User: The target is an alpha/beta hydrolase from Pedobacter, possibly just one domain: MKAFYYDIEPYKIEASGMSLTVLPMEDGTYRVCHFGNVVADLYPEITAAGIYWNGFGQLPLWFAEEIGQQIYACEI

The starting antibody Fv, with VH and VL each numbered sequentially, is: VH: QVQLVQSGAELKKPGSSVKVSCKASGYTSTDYYINWVKQAPGQGLEWIGRIDTKDGETHYNQDFKDKATLTVDKSTNTAYMELSSLRSEDTAVYYCARQLLHALIDWGQGTLVTVSS VL: DIQMTQSPSTLSASVGDRVTITCKASENIIFRFSWYQQKPGKAPKLLIYGASKLHTGVPSRFSGSGSGTDFTLTISSLQPDDFATYYCGQILKKRATFGQGTKVEVK

In silico complex, binder last:
């Protein structure tokens, strides 16, 4: 039996000294957690200028962008 | 806004090589991959490989690993694909395409490479 | 490698019809999925990315749905400009694959 494990499993990223867990969701969002608490449900929008990471909620934009860059690196 | 302009059609003999260029115009600040795609006459799309425009890292379809060589010239924003040891089954239109995330968002106009005896 | 299987291979339709094209991935890719349109003699164009997100400039009559392994492209009311070949595609783990294509032609 061949079992394929893909990027559907949670993975870890490092951003500004924090270890965060990322769960790709079926609706196209990336759920970002710190110690089991949801920090944001980020989703990418592809624009002419590149990728805009939306859904950052209460996060500062610079931090959401940093997290987005780490997610991007894992996903490509 | 980004445009990919490919070099012109090539007529080649079996056993020779060809180098197709793909020049990006329009500014972008986001890292991306240039992918190369083959479409033989009347056929679908077949992925060849990709190159990271930032550091030149490559990934190849195994079927093309000994056929295609991908390079990039950052100073001219130009990606290249070289096909070696050309055979008649290499006759196809070859596209370059810019990848962001999981999509090929911009495509070049295509380069017809014809290999004939 | 992940195989992408489109159906149908060819679809005959009239202007105004609702058109549905399906694509099945051999492995779970969640939303890492795109639809492309290609007209004869032209390069492919991106229609849908992230399984359901409409690319800039694509008419709203196009929509994408699905997640995991089963994906659908819908054209709600076919227009003359929509007669073309459609490809699904995925990019996962440094590899890309395409479906075999679906030609939408005039009935």
């Amino acid at each position: 039996m061949k079992a394929f494990y893909y990027d559907i499993e949670p993975y870890k990223i490092e951003a500004s000294g924090m270890s965060l867990t990322v769960l790709p969701m079926e609706d196209g969002t990336y759920r970002v957690c710190h110690f089991g608490n949801v920090v944001a449900d980020l989703y990418p929008e592809i624009t002419a200028a590149g990728i805009y990471w939306n859904g950052f909620g209460q996060l500062p934009l610079w931090f959401a962008e940093e997290i987005g860059q780490q997610i991007y690196a894992c996903e490509i | 806004q980004v445009q990919l302009v490919q070099s012109g059609a090539e007529l080649k003999k079996p056993g020779s090589s060809v180098k197709v260029s793909c020049k990006a115009s329009g500014y972008t600040s986001t890292d991306y991959y240039i992918n190369w795609v083959k479409q033989a006459p009347g056929q679908g799309l077949e992925w060849i490989g990709r190159i990271d425009t930032k550091d030149g890292e490559t990934h190849y379809n195994q079927d093309f690993k000994d056929k295609a060589t991908l390079t990039v010239d950052k100073s001219t924003n130009t990606a290249y694909m070289e096909l070696s040891s050309l055979r008649s089954e290499d006759t196809a239109v070859y596209y370059c395409a810019r990848q962001l995330l999981h999509a090929l968002i911009d495509w070049g106009q295509g380069t017809l490479v014809t290999v004939s005896s | 490698d992940i195989q992408m299987t489109q159906s149908p291979s060819t679809l005959s339709a009239s202007v105004g019809d609702r058109v549905t094209i399906t694509c099945k991935a051999s492995e779970n890719i969640i939303f890492r999925f795109s639809w492309y349109q290609q007209k004869p003699g032209k390069a492919p164009k991106l229609l849908i990315y992230g399984a359901s997100k409409l690319h800039t400039g694509v008419p709203s009559r196009f929509s994408g749905s699905g997640s995991g392994t089963d994906f659908t492209l819908t054209i709600s009311s076919l227009q003359p400009d929509d007669f073309a070949t459609y490809y699904c595609g995925q990019i996962l783990k440094k590899r890309a694959t395409f479906g075999q294509g679906t030609k939408v032609e005039v009935k």

Model: All structures and binding outcomes here are computed predictions, not measurements.

User: VH Ile105, in CDR-H3, rests against target Ile46. Does p.Ile105Leu make this binder stickier?

Model: No, it is predicted to be about equally sticky, so the starting design remains the reference. Leucine also meets Ile46, and either branched hydrocarbon apparently serves.

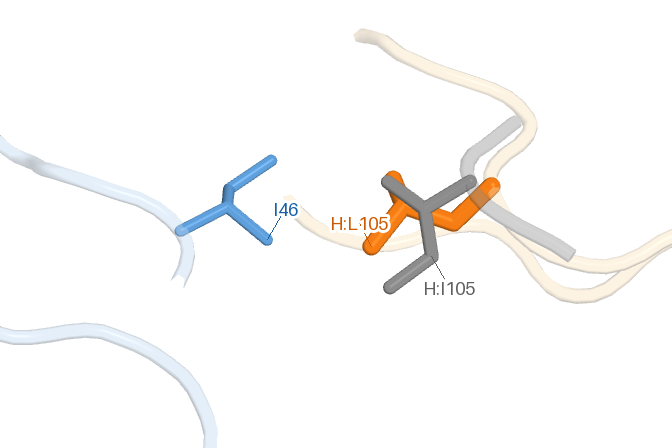
VH p.Ile105Leu beside target Ile46, with the old side chain gray, the new one orange and the target blue. Each close-up shows one of several predicted models, with close polar atoms joined by dashes; the text goes by what most predictions agree on, which may be fewer bonds.

User: VH Leu101, in the same loop, lies among target Pro44, Ile51 and Tyr72. How would p.Leu101Asn fare?

Model: Likely far worse than the reference. No reliable bound arrangement emerges. A polar amide probably suits this greasy pocket poorly.

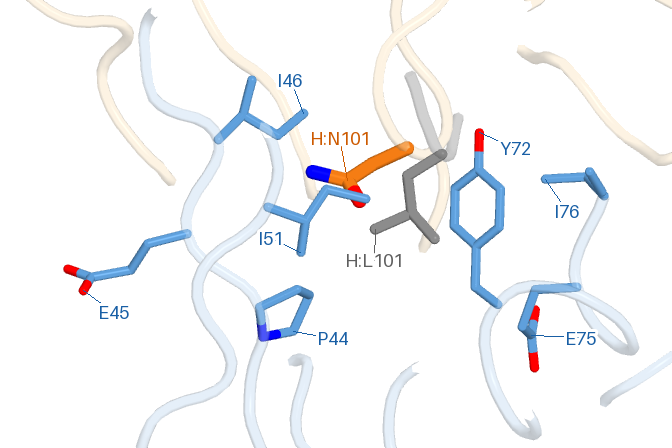
VH p.Leu101Asn, overlaid on the reference pose, near target Pro44, Ile51 and Tyr72.

User: VH Leu100 touches target Ile46 and Gly50, while VL Lys93 has no steady contact. Tell me whether VH p.Leu100Phe/VL p.Lys93His affects binding.

Model: It seems to: predicted binding weakens sharply. The binder's placement becomes uncertain, so contacts cannot show which change is responsible.

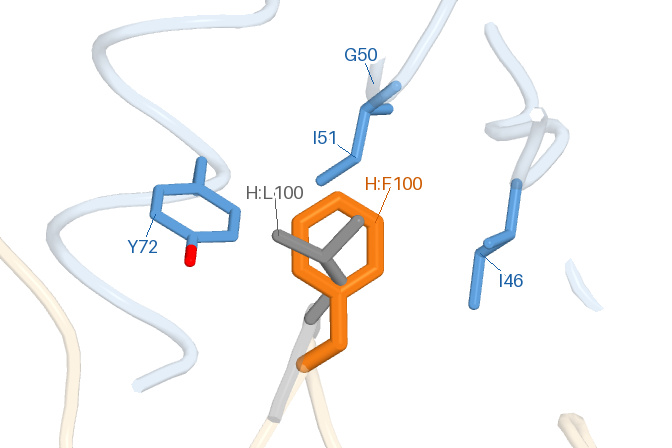
VH p.Leu100Phe near target Ile46, Gly50 and Ile51.

User: VH Arg50, in CDR-H2, hydrogen-bonds to the backbone of target Ile76. Pairing it with that same Leu100, give a verdict on VH p.Arg50Leu/p.Leu100Phe: tighter, looser or the same?

Model: Looser, by prediction. VH Leu50 loses hold of the target, while VH Phe100 meets Pro44, Ile46 and Ile51. The missing bond or the bulkier ring could be the cost.

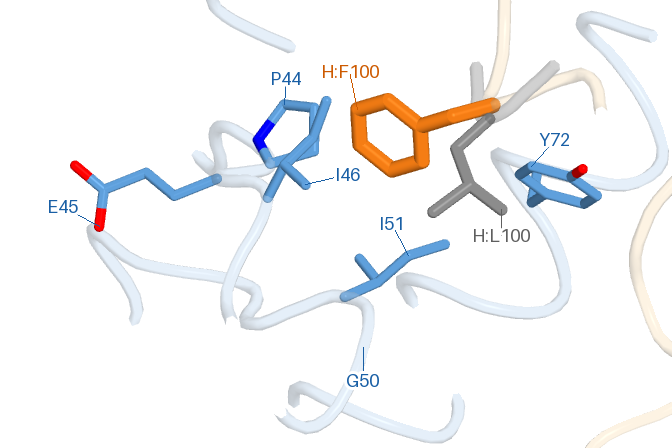
VH p.Leu100Phe near target Pro44, Ile46 and Ile51.

User: VH His102 leans on target Glu75 and hydrogen-bonds to it. Does p.His102Phe make the binder stickier?

Model: No, it is modelled as less sticky. Phenylalanine only grazes target Tyr30 and Ile46. Its ring cannot hydrogen-bond to the carboxylate, which probably outweighs contacts gained elsewhere.

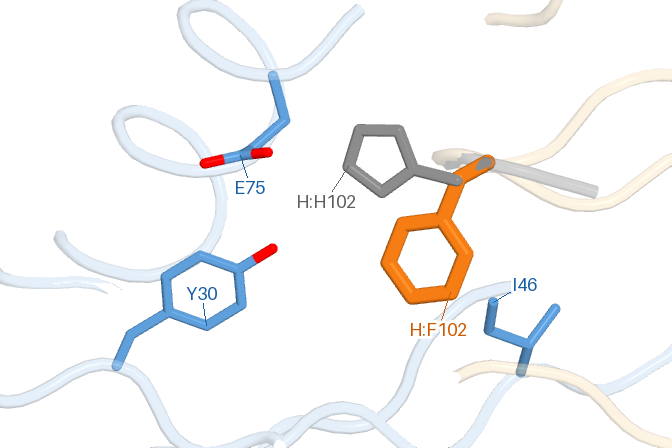
VH p.His102Phe with target Tyr30, Ile46 and Glu75.

User: VL Leu92, in CDR-L3, touches target Tyr6. How would p.Leu92Val fare?

Model: Likely better, and this variant becomes the reference. Valine has no steady contact here, but VL Lys93 now reaches target Tyr6 and VL Ile30 reaches Pro24. The smaller side chain may let neighboring residues settle closer.

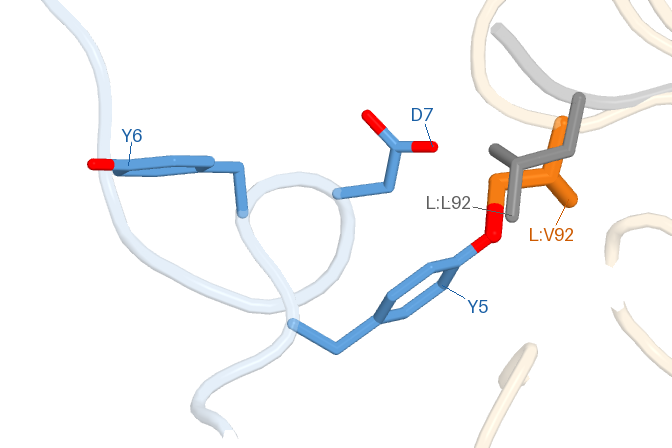
VL p.Leu92Val near target Tyr5, Tyr6 and Asp7.

User: In CDR-L2, VL Lys53 hydrogen-bonds to the backbone of target Pro44, and VL His55 has no steady partner. Does p.Lys53Arg/p.His55Phe affect binding?

Model: It seems to: predicted binding improves, and both changes enter the reference. VL Arg53 lies against target Tyr43, and VL Phe55 against Ile46. Elsewhere, VH Arg98 bonds to the target's Ala48 backbone, while VL Lys93 leaves Tyr6. Covering more nonpolar surface plausibly helps, though the credit cannot be divided.

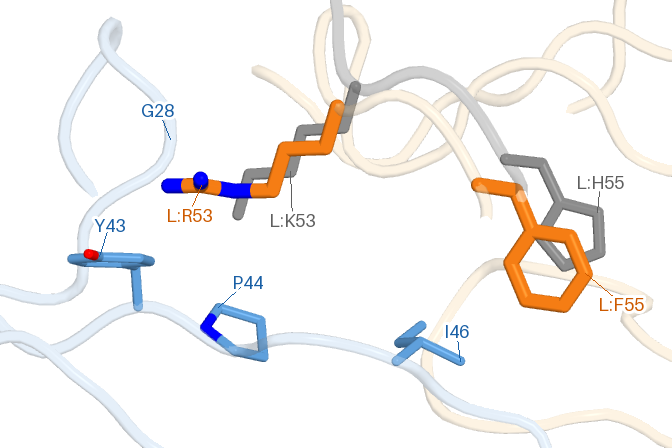
VL p.Lys53Arg/p.His55Phe near target Tyr43, Pro44 and Ile46.

User: VH Ile105 touches target Ile46, and VL Ile30, in CDR-L1, touches Ile8 and Glu26. What is the verdict on VH p.Ile105Tyr/VL p.Ile30Val?

Model: About the same predicted binding, so neither is kept. The tyrosine still meets target Ile46, while the shorter valine only brushes Pro24, Met25 and Glu26. Both positions seem tolerant, unless opposing effects cancel.

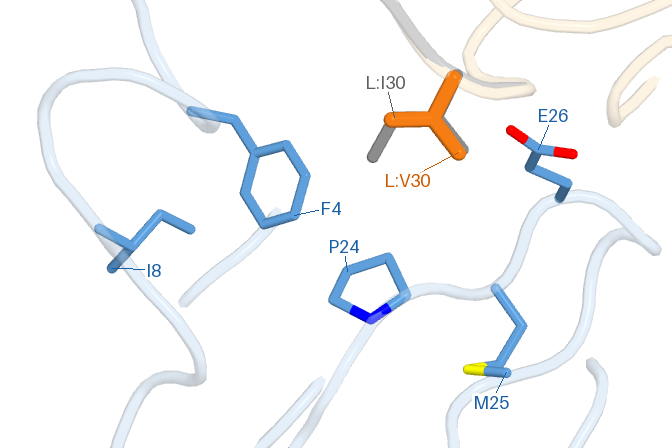
VL p.Ile30Val near target Ile8, Pro24 and Glu26.

User: VL Phe31 sits against target Pro24, Met25, Gly28 and Tyr30. Framework VL Tyr49 contacts target Ile46 and hydrogen-bonds to its backbone. Does p.Phe31Ile/p.Tyr49Arg make the binder stickier?

Model: No, it is predicted to be far less sticky, with no dependable docking. Losing both aromatic rings probably removes important packing, but their shares are unknown.

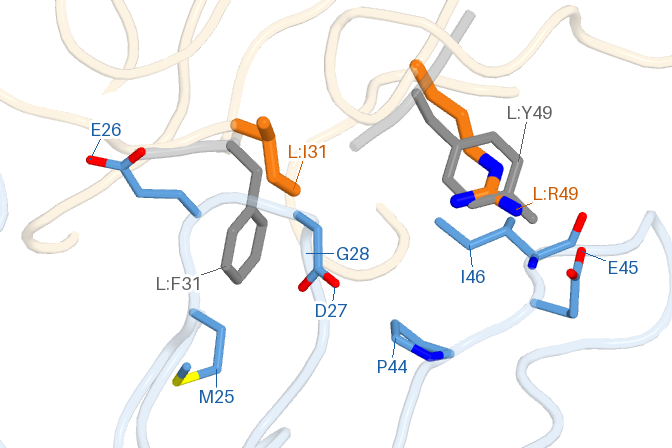
VL p.Phe31Ile/p.Tyr49Arg near target Met25, Gly28 and Ile46.

User: VH Arg98 bonds to the backbone of target Ala48, and VH Leu101 touches Pro44, Ile46, Ile51 and Tyr72. How would p.Arg98Glu/p.Leu101Phe fare?

Model: Likely worse than the reference. The glutamate loses the bond, although the phenylalanine extends to target Tyr30, Trp53 and Glu75. The ring may crowd the pocket, or the added negative charge may suit this acidic target poorly.

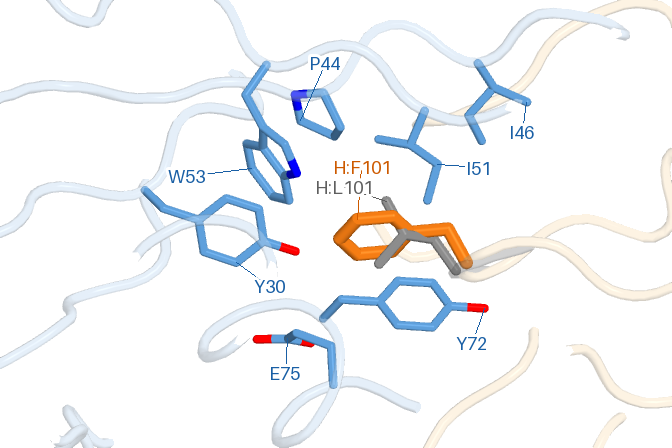
VH p.Leu101Phe among target Tyr30, Ile51, Trp53 and Tyr72.

User: VH Leu100 now touches target Ile46, Gly50 and Ile51, and VL Tyr49 holds Ile46. Does VH p.Leu100Phe/VL p.Tyr49Ser affect binding?

Model: It seems to: computed binding weakens greatly. The phenylalanine keeps leucine's partners, but serine scarcely reaches target Ile46. Losing tyrosine's ring and hydrogen bond is a plausible cause, though every variant carrying VH Phe100 has also fared worse.

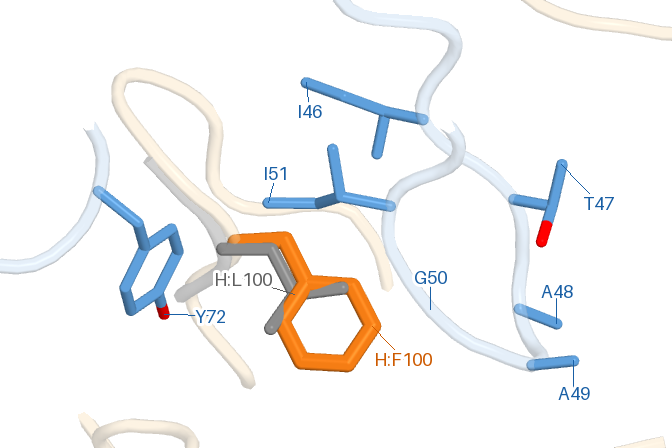
VH p.Leu100Phe near target Ile46, Gly50 and Ile51.

User: VL Tyr49 and VL Phe55 both lie against target Ile46. What is the verdict on p.Tyr49Phe/p.Phe55Gln?

Model: Looser, as modelled. VL Phe49 contacts target Pro44, Glu45 and Ile46 but lacks the hydroxyl for the backbone bond, and VL Gln55 only skims Ile46. Either loss could weaken the grip.

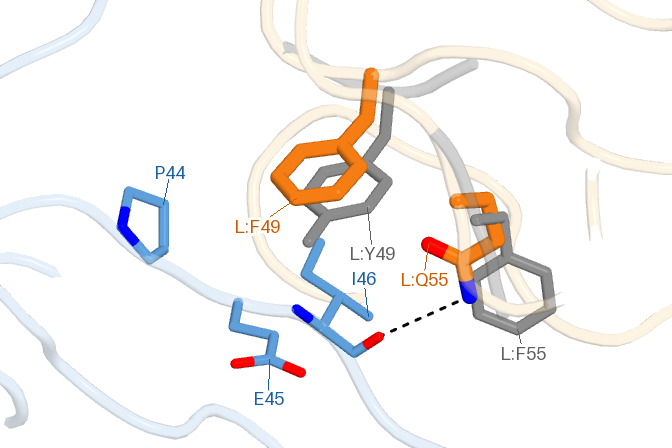
VL p.Tyr49Phe/p.Phe55Gln beside target Pro44, Glu45 and Ile46.

User: VH Arg50 bonds to the backbone of target Ile76. Does p.Arg50Met alone make the binder stickier?

Model: No, about equally sticky in the prediction, and the reference stands. Methionine makes no lasting contact, so that bond looks dispensable. This points toward VH Phe100 as the trouble in the earlier p.Arg50Leu/p.Leu100Phe variant, without proving it.

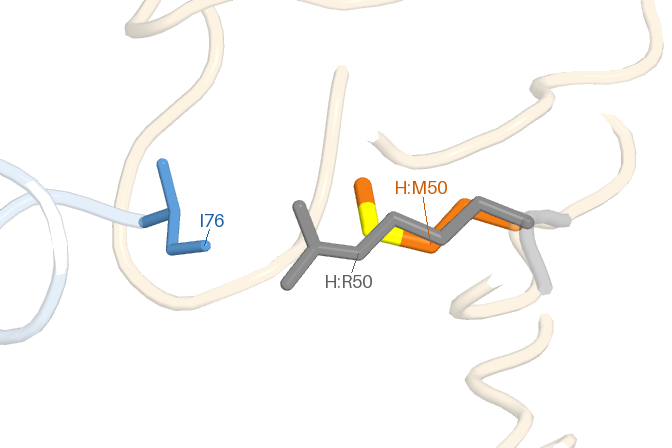
VH p.Arg50Met near target Ile76.

User: VH Asp31, in CDR-H1, makes a backbone hydrogen bond with target Tyr72. How would p.Asp31Glu fare?

Model: Likely on par with the reference, so it is not adopted. The bond persists, presumably because it does not depend on side-chain length.

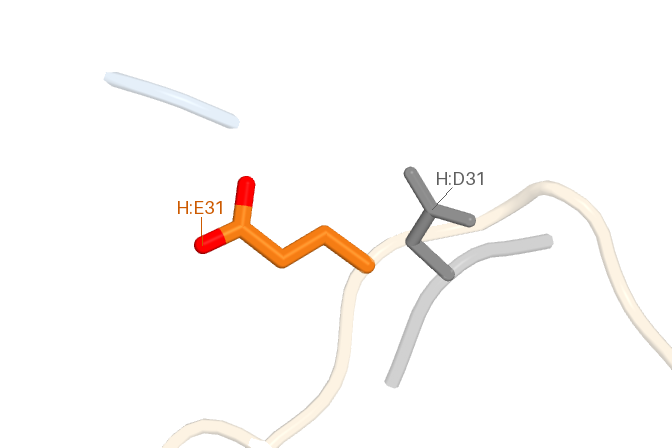
VH p.Asp31Glu, with no target residue close enough to be drawn.

User: VH Leu100 covers target Ile46, Gly50 and Ile51, and VL Phe31 covers Pro24, Met25, Gly28 and Tyr30. Does VH p.Leu100Lys/VL p.Phe31Gln affect binding?

Model: It seems to: predicted binding drops steeply. Lysine retains only target Ile51, and glutamine shifts to Asp27 and Gly28. Polar side chains probably replace the hydrophobic packing poorly at one or both sites.

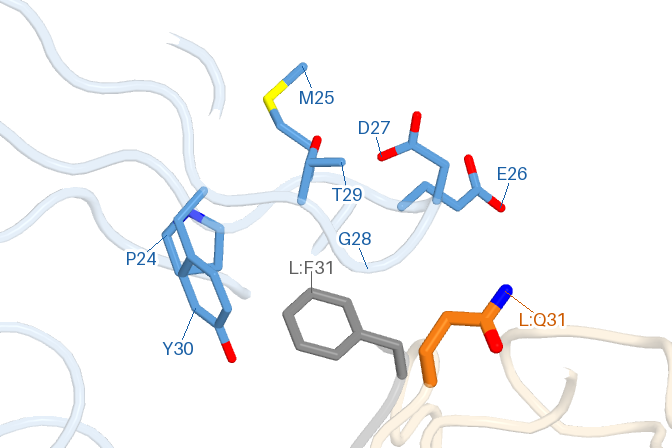
VL p.Phe31Gln along target Pro24 to Tyr30.

User: VH Leu101 fills the pocket by target Ile51 and Tyr72, and VL Arg53 rests on Tyr43. What is the verdict on VH p.Leu101Arg/VL p.Arg53Gly?

Model: Much looser by prediction, with no trustworthy placement. Burying a charge in that pocket is probably costly, in line with the asparagine result, though glycine also gives up the side chain that meets Tyr43.

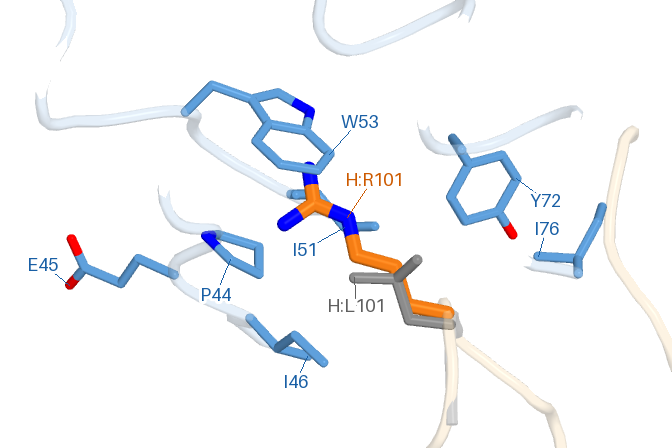
VH p.Leu101Arg, overlaid on the reference pose, near target Pro44, Ile51 and Tyr72.

User: VL Ile30 touches target Ile8 and Glu26, and VL Lys93 has no steady partner. Does p.Ile30Leu/p.Lys93Arg make the binder stickier?

Model: Yes, it is predicted to be stickier, and this variant becomes the reference. Leucine contacts target Ile8, Pro24 and Glu26, and arginine forms a salt bridge with Asp7, although VH Arg98 loses its bond to Ala48. Snugger packing and the charge pair may both contribute.

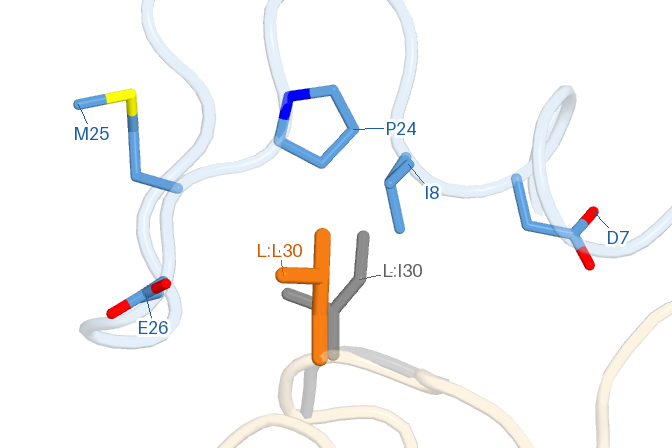
VL p.Ile30Leu near target Ile8, Pro24 and Glu26.

User: VH Tyr32 grazes target Tyr72, and VL Glu27 grazes Phe4. How would VH p.Tyr32Phe/VL p.Glu27Leu fare?

Model: Likely on par with the reference, which stays. The phenylalanine remains marginal, while leucine settles against target Phe4. That contact may be too peripheral to matter.

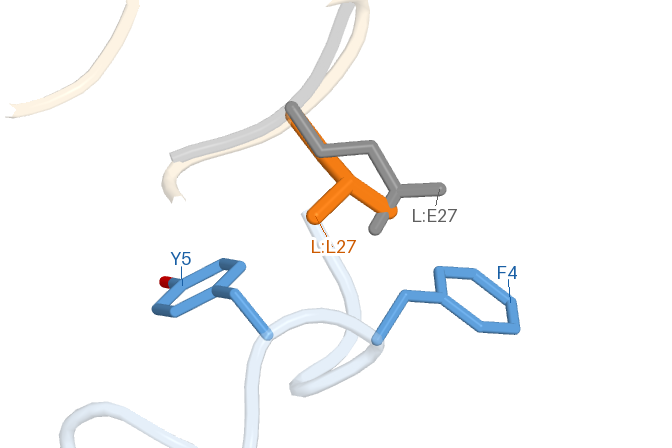
VL p.Glu27Leu near target Phe4 and Tyr5.

User: Which design comes out best?

Model: The one carrying VL p.Ile30Leu/p.Lys53Arg/p.His55Phe/p.Leu92Val/p.Lys93Arg, with VH unchanged. It is predicted to bind far better than the start, with a confidently modelled interface: VH: QVQLVQSGAELKKPGSSVKVSCKASGYTSTDYYINWVKQAPGQGLEWIGRIDTKDGETHYNQDFKDKATLTVDKSTNTAYMELSSLRSEDTAVYYCARQLLHALIDWGQGTLVTVSS VL: DIQMTQSPSTLSASVGDRVTITCKASENILFRFSWYQQKPGKAPKLLIYGASRLFTGVPSRFSGSGSGTDFTLTISSLQPDDFATYYCGQIVRKRATFGQGTKVEVK

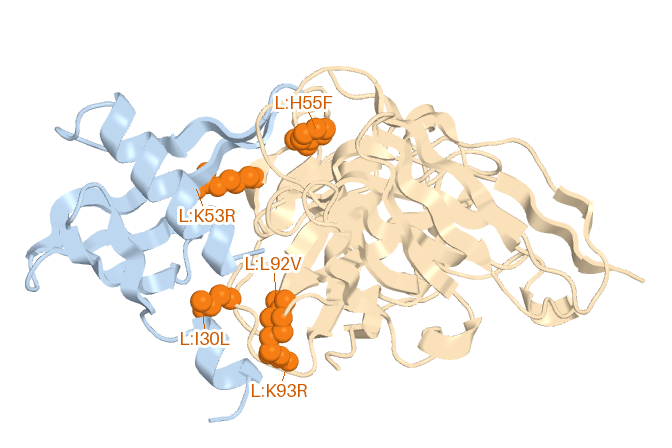
The final complex, target pale blue and binder pale orange, with side chains that differ from the start as orange spheres.

User: What does this target want from a binder?

Model: The predictions favor a hydrophobic center built around target Pro44, Ile46, Ile51 and Tyr72. Leucine suits VH 101 and VH 100, with VL Tyr49 and Phe55 covering Ile46 and VL Arg53 lying against Tyr43. A second patch, around target Pro24 and Tyr30, favors aromatic VL Phe31 beside VL Leu30.

The target's acidic side chains favor hydrogen-bond donors and positive charges: VH His102 and VL Arg32 at Glu75, and VL Arg93 at Asp7. The smaller valine is preferred to leucine at VL 92, while VH 31, 50 and 105 tolerate the replacements tried singly.

The predictions argue against a polar residue at VH 101 and against losing the hydrogen bond at VH 102. On evidence from paired changes only, they also disfavor phenylalanine or lysine at VH 100, phenylalanine or arginine at VH 101, and replacing VL Phe31 or Tyr49. Extra contacts alone do not ensure better predicted binding.